# A nanobody against coenzyme PQQ synthesis protein D

The target was coenzyme PQQ synthesis protein D from Ignavibacteria, or possibly one domain of it.

Target sequence: MFKKNKNLSEVNYLELTPIRNYNHIEEEKNKVSVLVPRFTNKFLVKYLVPRLKSPDIKVKLDKFGSAAWLKADGNKNVQLICDELLSEFGEEINPVVERVTKFYTQLYQYQFISFKELKERK

Starting nanobody: QVQLQESGGGLVQAGGSLRLSCAASGTDYIFLRMGWYRQAPGKERELVASITLLGSTDYADSVKGRFTISRDNAKNTVYLQMNSLKPEDTAVYYCAVTLVLTIDPRARFDYWGQGTQVTVSS

A model of the two together, with the target as the first chain:
Amino acid sequence: MFKKNKNLSEVNYLELTPIRNYNHIEEEKNKVSVLVPRFTNKFLVKYLVPRLKSPDIKVKLDKFGSAAWLKADGNKNVQLICDELLSEFGEEINPVVERVTKFYTQLYQYQFISFKELKERK
Amino acid sequence: QVQLQESGGGLVQAGGSLRLSCAASGTDYIFLRMGWYRQAPGKERELVASITLLGSTDYADSVKGRFTISRDNAKNTVYLQMNSLKPEDTAVYYCAVTLVLTIDPRARFDYWGQGTQVTVSS
């Protein structure tokens, strides 16, 4: 688990390779929502869903979050993702390393992503 | 389309307690962060407390130890228990929610309630 390596530095974090655990849909240009199948995520199982029409719980991402989500394809480390996001959005996304690492940490805690380097502990 | 229904405000003596409630509805998306802001006459609106879907909380320094935020994910309802009330707590209290998981922790809330008055007499 990621937490048993809590002594990792931001430099070590930048070498991790994030990979999405769920599909998404495009809501509008450059914005996506993560689709979490009902009762598959321990943090979302308590969420009230009897009024939902969809078999999936939708988690909406903003413009920058959507871009970061899409780049978490299992082929790029966090440093490369930050570089690409900075190139794409310029100063609007700064400080990009701090923001992206906090965002991916949040996604990891929700189990929306994995890091390839950590999954091999199974 | 998001609807926020606030309740629980009123007039109370200093040292007393109130419990605010806010029921959120009108969407198939998860309410990721729910919270309370307040605005006293002539002052800027300030964050009082917020809570994430996972239960992580944030409080203004002025209310720590006196106020408790909680949420019922089954009912999409956020609560603010306000104890040991002081005249400086007098304000209009606004429920706020976001459906969006964002990189920017300061870009916070998409939908706001109409506000409920809390008046603490000395």

Residues are numbered sequentially along each chain, without an antibody numbering scheme. All structures and binding effects described here were computed, and none was measured.

The site centred on a target strand, Ile57 to Lys60, and the loop residues Leu61 and Asp62 that follow it. Nearby helices presented Phe64, Arg99, Phe103 and Tyr110, while Phe43, Leu44 and Tyr47 formed a hydrophobic flank. The binder's CDR1 and CDR3 loops lay along the strand, and CDR2 reached the flank.

Each candidate was made from, and compared with, the best design so far, called the parent. Replacements are always in the binder.

## 1. Position 32

With serine in place of Leu32 in CDR1, predicted affinity went down. The leucine had rested against the target's Val59, and the candidate gave no reliable model of the complex. A small, polar serine is probably a poor partner for that hydrophobic side chain.

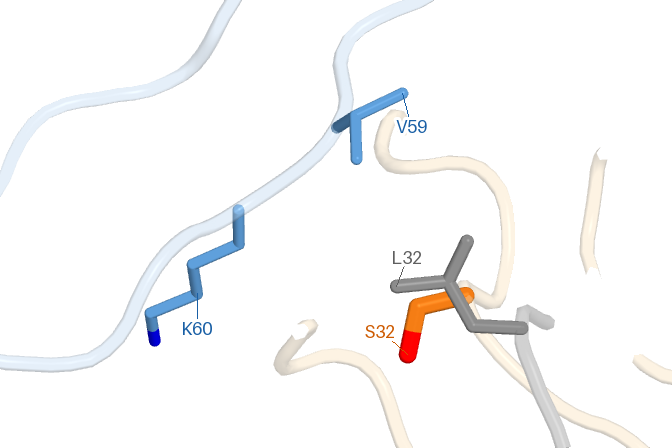
Serine in place of Leu32 near the target's Val59 and Lys60, with the old side chain gray, the new one orange and target residues blue. Each close-up shows one of several predicted models, with close polar atoms joined by dashes; the text goes by what most predictions agree on, which may be fewer bonds.

## 2. Position 101

Histidine in place of Leu101 in CDR3 severely compromised predicted affinity. The leucine had nestled among the target's Val59, Leu61, Phe103, Gln106, Leu107 and Phe112, while its backbone hydrogen-bonded to those of Lys60 and Asp62. The candidate could not be placed with confidence. Histidine's flat, polar ring plausibly suited this largely nonpolar pocket in neither shape nor chemistry.

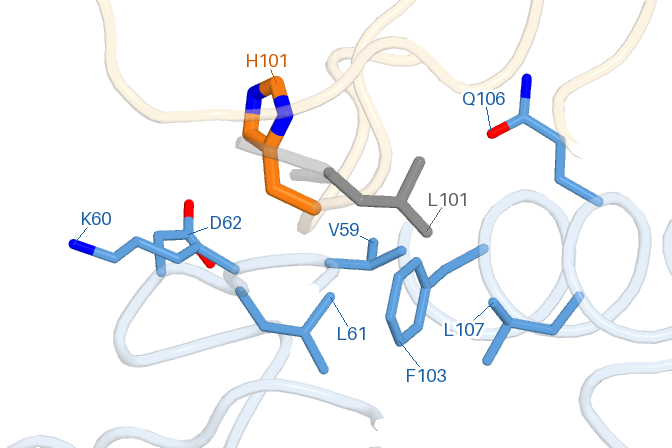
Histidine in place of Leu101, with target residues including Val59, Leu61 and Phe103.

## 3. Positions 28 and 29

The binder with serines in place of Asp28 and Tyr29 was predicted to underperform the parent. In CDR1, Asp28 had only grazed the target's Leu52, Lys53 and Lys58. Tyr29 had hydrogen-bonded to the target's Glu27 and lain against it, Lys58 and Lys60. No dependable pose emerged, and the loss could not be assigned to either replacement alone.

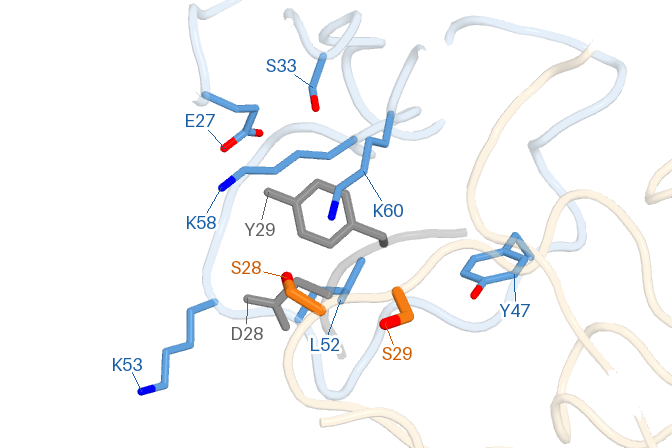
Serines in place of Asp28 and Tyr29, laid onto the parent's pose near the target's Glu27, Lys53, Lys58 and Lys60.

## 4. Position 101

With tyrosine in place of Leu101, computed affinity fell sharply. The leucine's fit against the target's Val59, Leu61 and Phe103 gave way to an uncertain pose. Like histidine, tyrosine brings a rigid ring with a polar group, which suggested that the pocket preferred a branched aliphatic side chain.

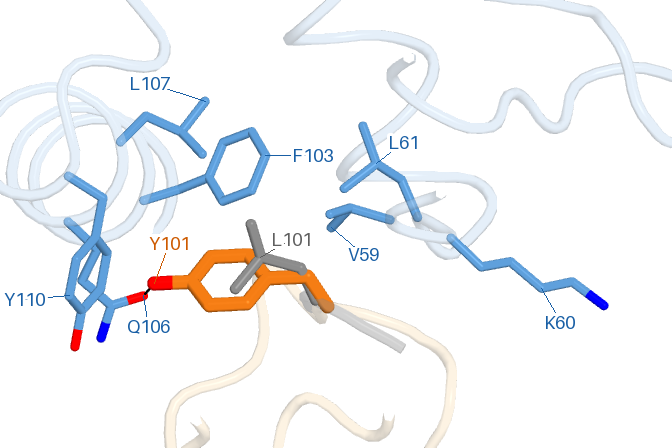
Tyrosine in place of Leu101, with target residues including Val59, Leu61, Phe103 and Tyr110.

## 5. Positions 29 and 53

Serine in place of Tyr29, together with proline in place of Leu53, greatly weakened predicted binding. Tyr29 had reached the target's Glu27, Lys58 and Lys60, and Leu53 in CDR2 had covered the target's Leu44 and Tyr47. The new arrangement was unresolved. Proline may have shortened CDR2's hydrophobic reach or bent the loop, but it was never tested alone.

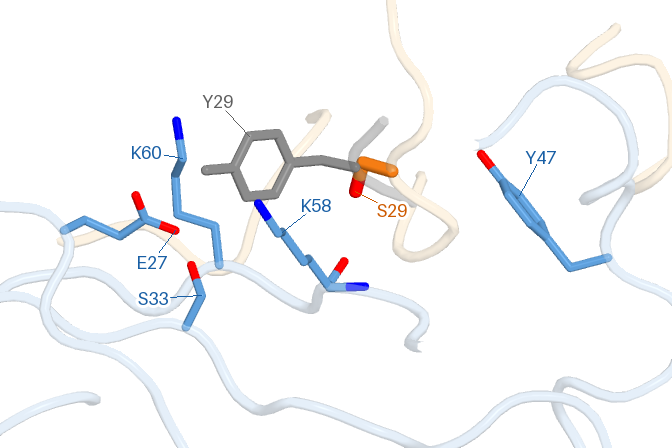
Serine in place of Tyr29, laid onto the parent's pose near the target's Glu27, Lys58 and Lys60.

## 6. Positions 30 and 101

The binder with proline in place of Ile30 and tyrosine in place of Leu101 fell far behind the parent in predicted affinity, and had no trustworthy pose. Ile30 had touched the target's Leu44, Tyr47 and Ile57 and paired backbone to backbone with Lys58. Proline can disturb such pairing, but the tyrosine had already caused a large loss by itself, so the proline's effect remained unknown.

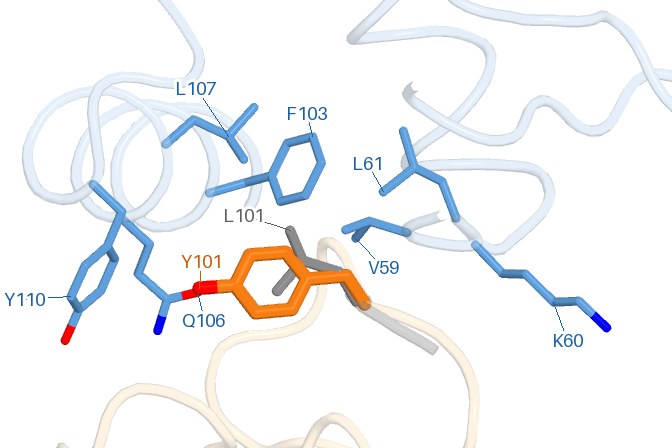
Tyrosine in place of Leu101, shown with the target's Val59, Leu61, Phe103 and their neighbours.

## 7. Positions 100 and 101

With methionine in place of Val100 and tryptophan in place of Leu101, predicted affinity dropped. Val100 had lain along the target's Lys60, Leu61 and Asp62, beside the pocket that held Leu101. The modelled placement was again unreliable. The loss was smaller than with histidine or tyrosine, so bulk alone was an unlikely explanation at position 101, although the methionine clouded the comparison.

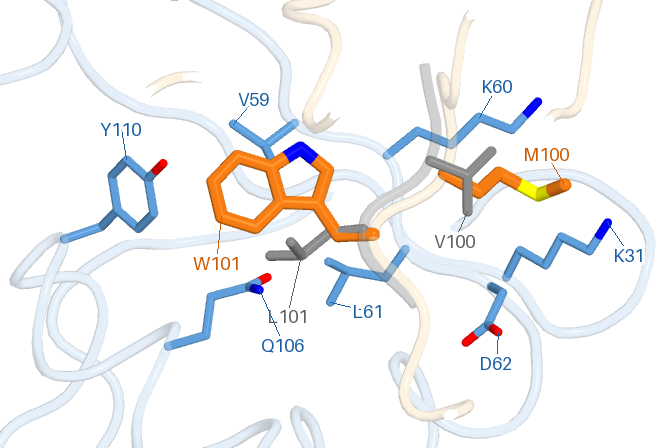
Methionine and tryptophan in place of Val100 and Leu101, near the target's Val59 to Asp62, Gln106 and Tyr110.

## 8. Position 31

Proline in place of Phe31 in CDR1 reduced modelled affinity. The backbone of Phe31 had hydrogen-bonded to the target's Tyr47, whereas the proline made no lasting contact. The binder's Leu53, Leu54 and framework Asn73 also lost contact with the target's Leu44, Phe43 and Tyr47, respectively. Proline lacks an amide hydrogen and restricts the backbone, so it may have reshaped CDR1 and loosened the whole flank.

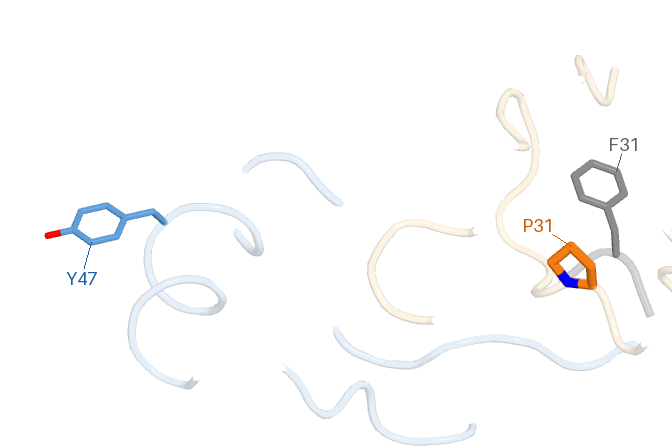
Proline in place of Phe31 beside the target's Tyr47.

## 9. Positions 30 and 99

The binder with arginine in place of Ile30 and tyrosine in place of Leu99 was predicted to bind far more weakly than the parent. Ile30 had sat among the target's Leu44, Tyr47 and Ile57, while Leu99 in CDR3 had merely brushed Lys60. No convincing pose was found. A positive charge on a hydrophobic patch near the target's Lys58 could be costly, though the tyrosine might also have contributed.

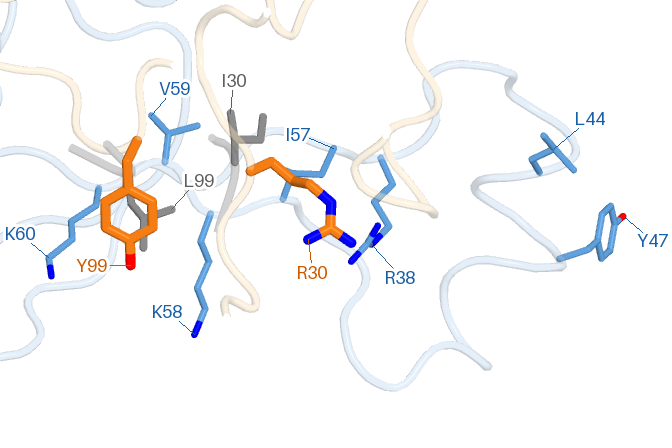
Arginine and tyrosine in place of Ile30 and Leu99, with the target's Leu44, Tyr47 and Ile57 to Lys60.

## 10. Position 102

With tyrosine in place of Thr102 in CDR3, predicted affinity went up. The threonine had touched and hydrogen-bonded to the target's Asp62. The tyrosine kept the contact without that bond, and the backbone of the binder's Ile103 now bonded to Asp62. CDR3 may therefore have settled more favorably.

The gain came despite losses: the binder's Tyr29 stopped leaning on Glu27, Leu53 left Leu44, and Ile30 lost its backbone bond to Lys58. This candidate became the parent.

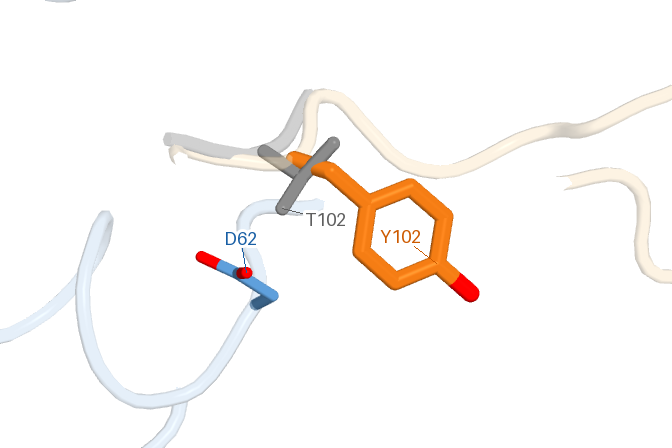
Tyrosine in place of Thr102 beside the target's Asp62.

## 11. Position 29

Alanine in place of Tyr29 left predicted affinity about the same. The tyrosine's hydrogen bond to the target's Glu27 and its contacts with Lys58 and Lys60 disappeared, and the alanine added none. They evidently mattered little in this parent, perhaps because water competes well for such charged partners. This also cautioned against blaming candidates 3 and 5 on Tyr29 alone. The parent kept its tyrosine.

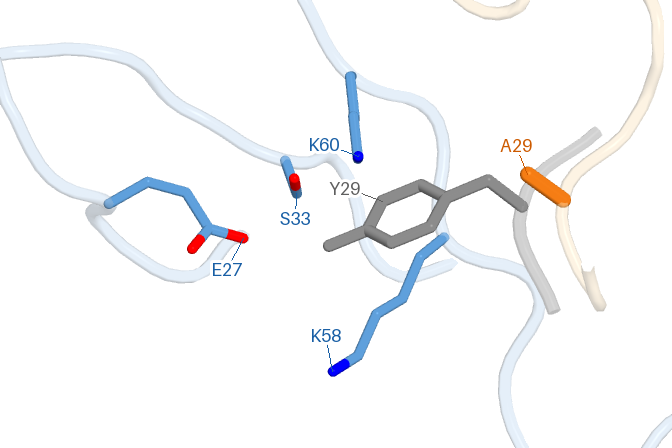
Alanine in place of Tyr29 near the target's Glu27, Ser33, Lys58 and Lys60.

## 12. Position 107

The binder with isoleucine in place of Ala107 was predicted to outbind the parent. Neither side chain at this CDR3 position made steady contact with the target, yet the backbone bond between the binder's Ile30 and the target's Lys58 returned. Any benefit was presumably indirect, perhaps through firmer loop packing. This candidate, carrying Tyr102 and Ile107, became the parent.

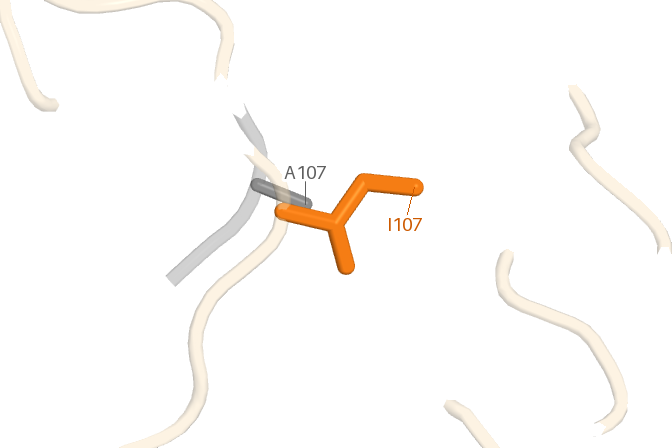
Isoleucine in place of Ala107, with no target residue close enough to be drawn.

## 13. Positions 28 and 29

With proline in place of Asp28 and leucine in place of Tyr29, computed affinity fell steeply. In this parent, Asp28 had lain against the target's Lys53 and hydrogen-bonded to its backbone. The proline touched the target's Leu52 instead. The leucine kept none of Tyr29's contacts, and Ile30 lost its backbone bond to Lys58.

Because alanine had been tolerated at position 29, suspicion fell on position 28, where both this candidate and candidate 3 had removed the aspartate. Neither isolated that change.

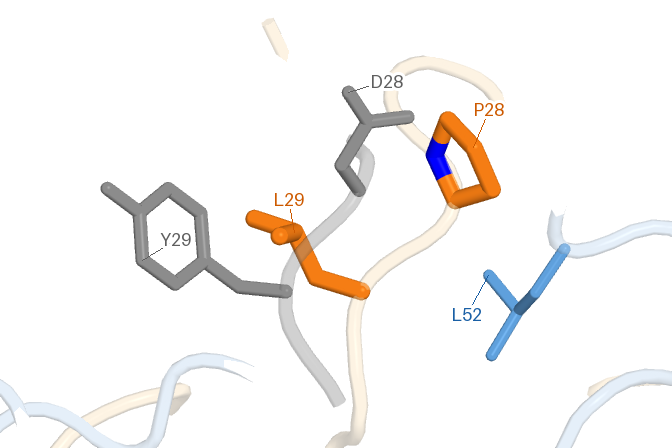
Proline and leucine in place of Asp28 and Tyr29 near the target's Leu52, with the old binder laid onto the new pose.

## 14. Position 32

Tyrosine in place of Leu32 lowered predicted affinity. The side chain traded the target's Val59 for Tyr110, and the backbone bond between Ile30 and the target's Lys58 was lost. The larger ring may have nudged CDR1 off the strand. Taken with the serine result, this pointed to a medium-sized hydrophobic residue here.

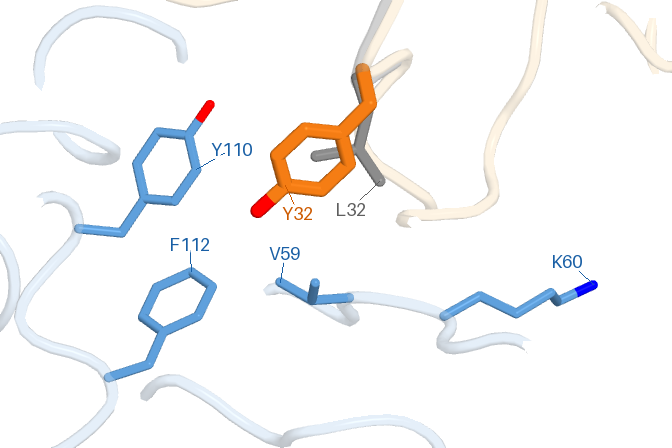
Tyrosine in place of Leu32, with the target's Val59, Lys60, Tyr110 and Phe112.

## 15. Positions 32 and 99

The binder with isoleucine in place of Leu32 and valine in place of Leu99 surpassed the parent in predicted affinity. Ile32 only skimmed the target's Val59, Val99 brushed Lys60 as lightly as the leucine had, and the binder's Val100 lost contact with Leu61. These contacts did not explain the gain. Beta-branched residues favor extended backbones and might have steadied the loops, but neither could be credited alone. Both replacements were kept.

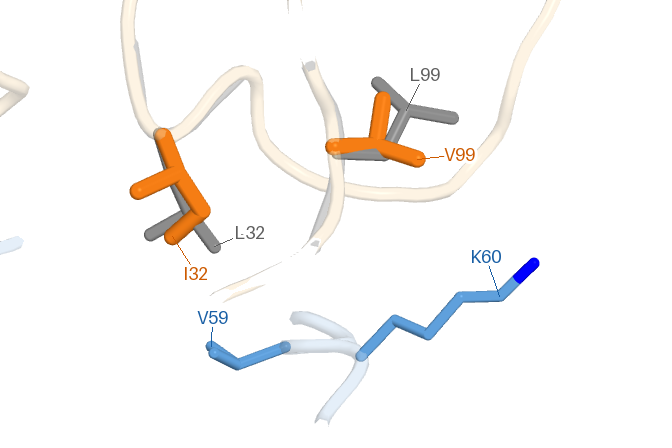
Isoleucine and valine in place of Leu32 and Leu99 near the target's Val59 and Lys60.

## The final design and what the target wants

Candidate 15 was the best overall, carrying Ile32, Val99, Tyr102 and Ile107. Its predicted binding was far better than that of the starting nanobody, and its interface was modelled with confidence.

Final sequence: QVQLQESGGGLVQAGGSLRLSCAASGTDYIFIRMGWYRQAPGKERELVASITLLGSTDYADSVKGRFTISRDNAKNTVYLQMNSLKPEDTAVYYCAVTVVLYIDPRIRFDYWGQGTQVTVSS

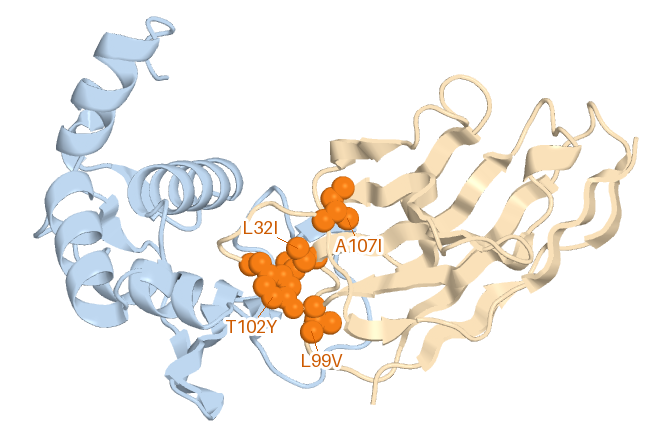
The whole final complex, with the target pale blue, the binder pale orange and side chains that differ from the start as orange spheres.

The predictions favored a binder that followed the target's strand, with Ile30 paired to the backbone of Lys58 and Leu101 to those of Lys60 and Asp62. Leucine was the preferred residue at position 101, against the target's Val59, Leu61 and Phe103. Tyr102 did better than threonine beside the target's Asp62.

Hydrophobic residues held the surroundings: Ile30 on the target's Ile57 and Val59, Ile103 on Phe64 and Phe103, and Leu53 and Leu54 across Phe43, Leu44 and Tyr110. The binder's Asp104 formed a salt bridge with the target's Arg99. None of these was varied alone, so their individual importance remained untested.

At the margins, the models favored a medium-sized aliphatic residue at position 32, with isoleucine there and valine at 99 succeeding as a pair, and isoleucine over alanine at 107. The ring of Tyr29 appeared dispensable. The predictions argued against aromatic rings at 101, serine or tyrosine at 32, and proline at 31. Less certainly, since these changes came only in pairs, they also discouraged replacing Asp28, putting arginine at 30, or putting proline at 53.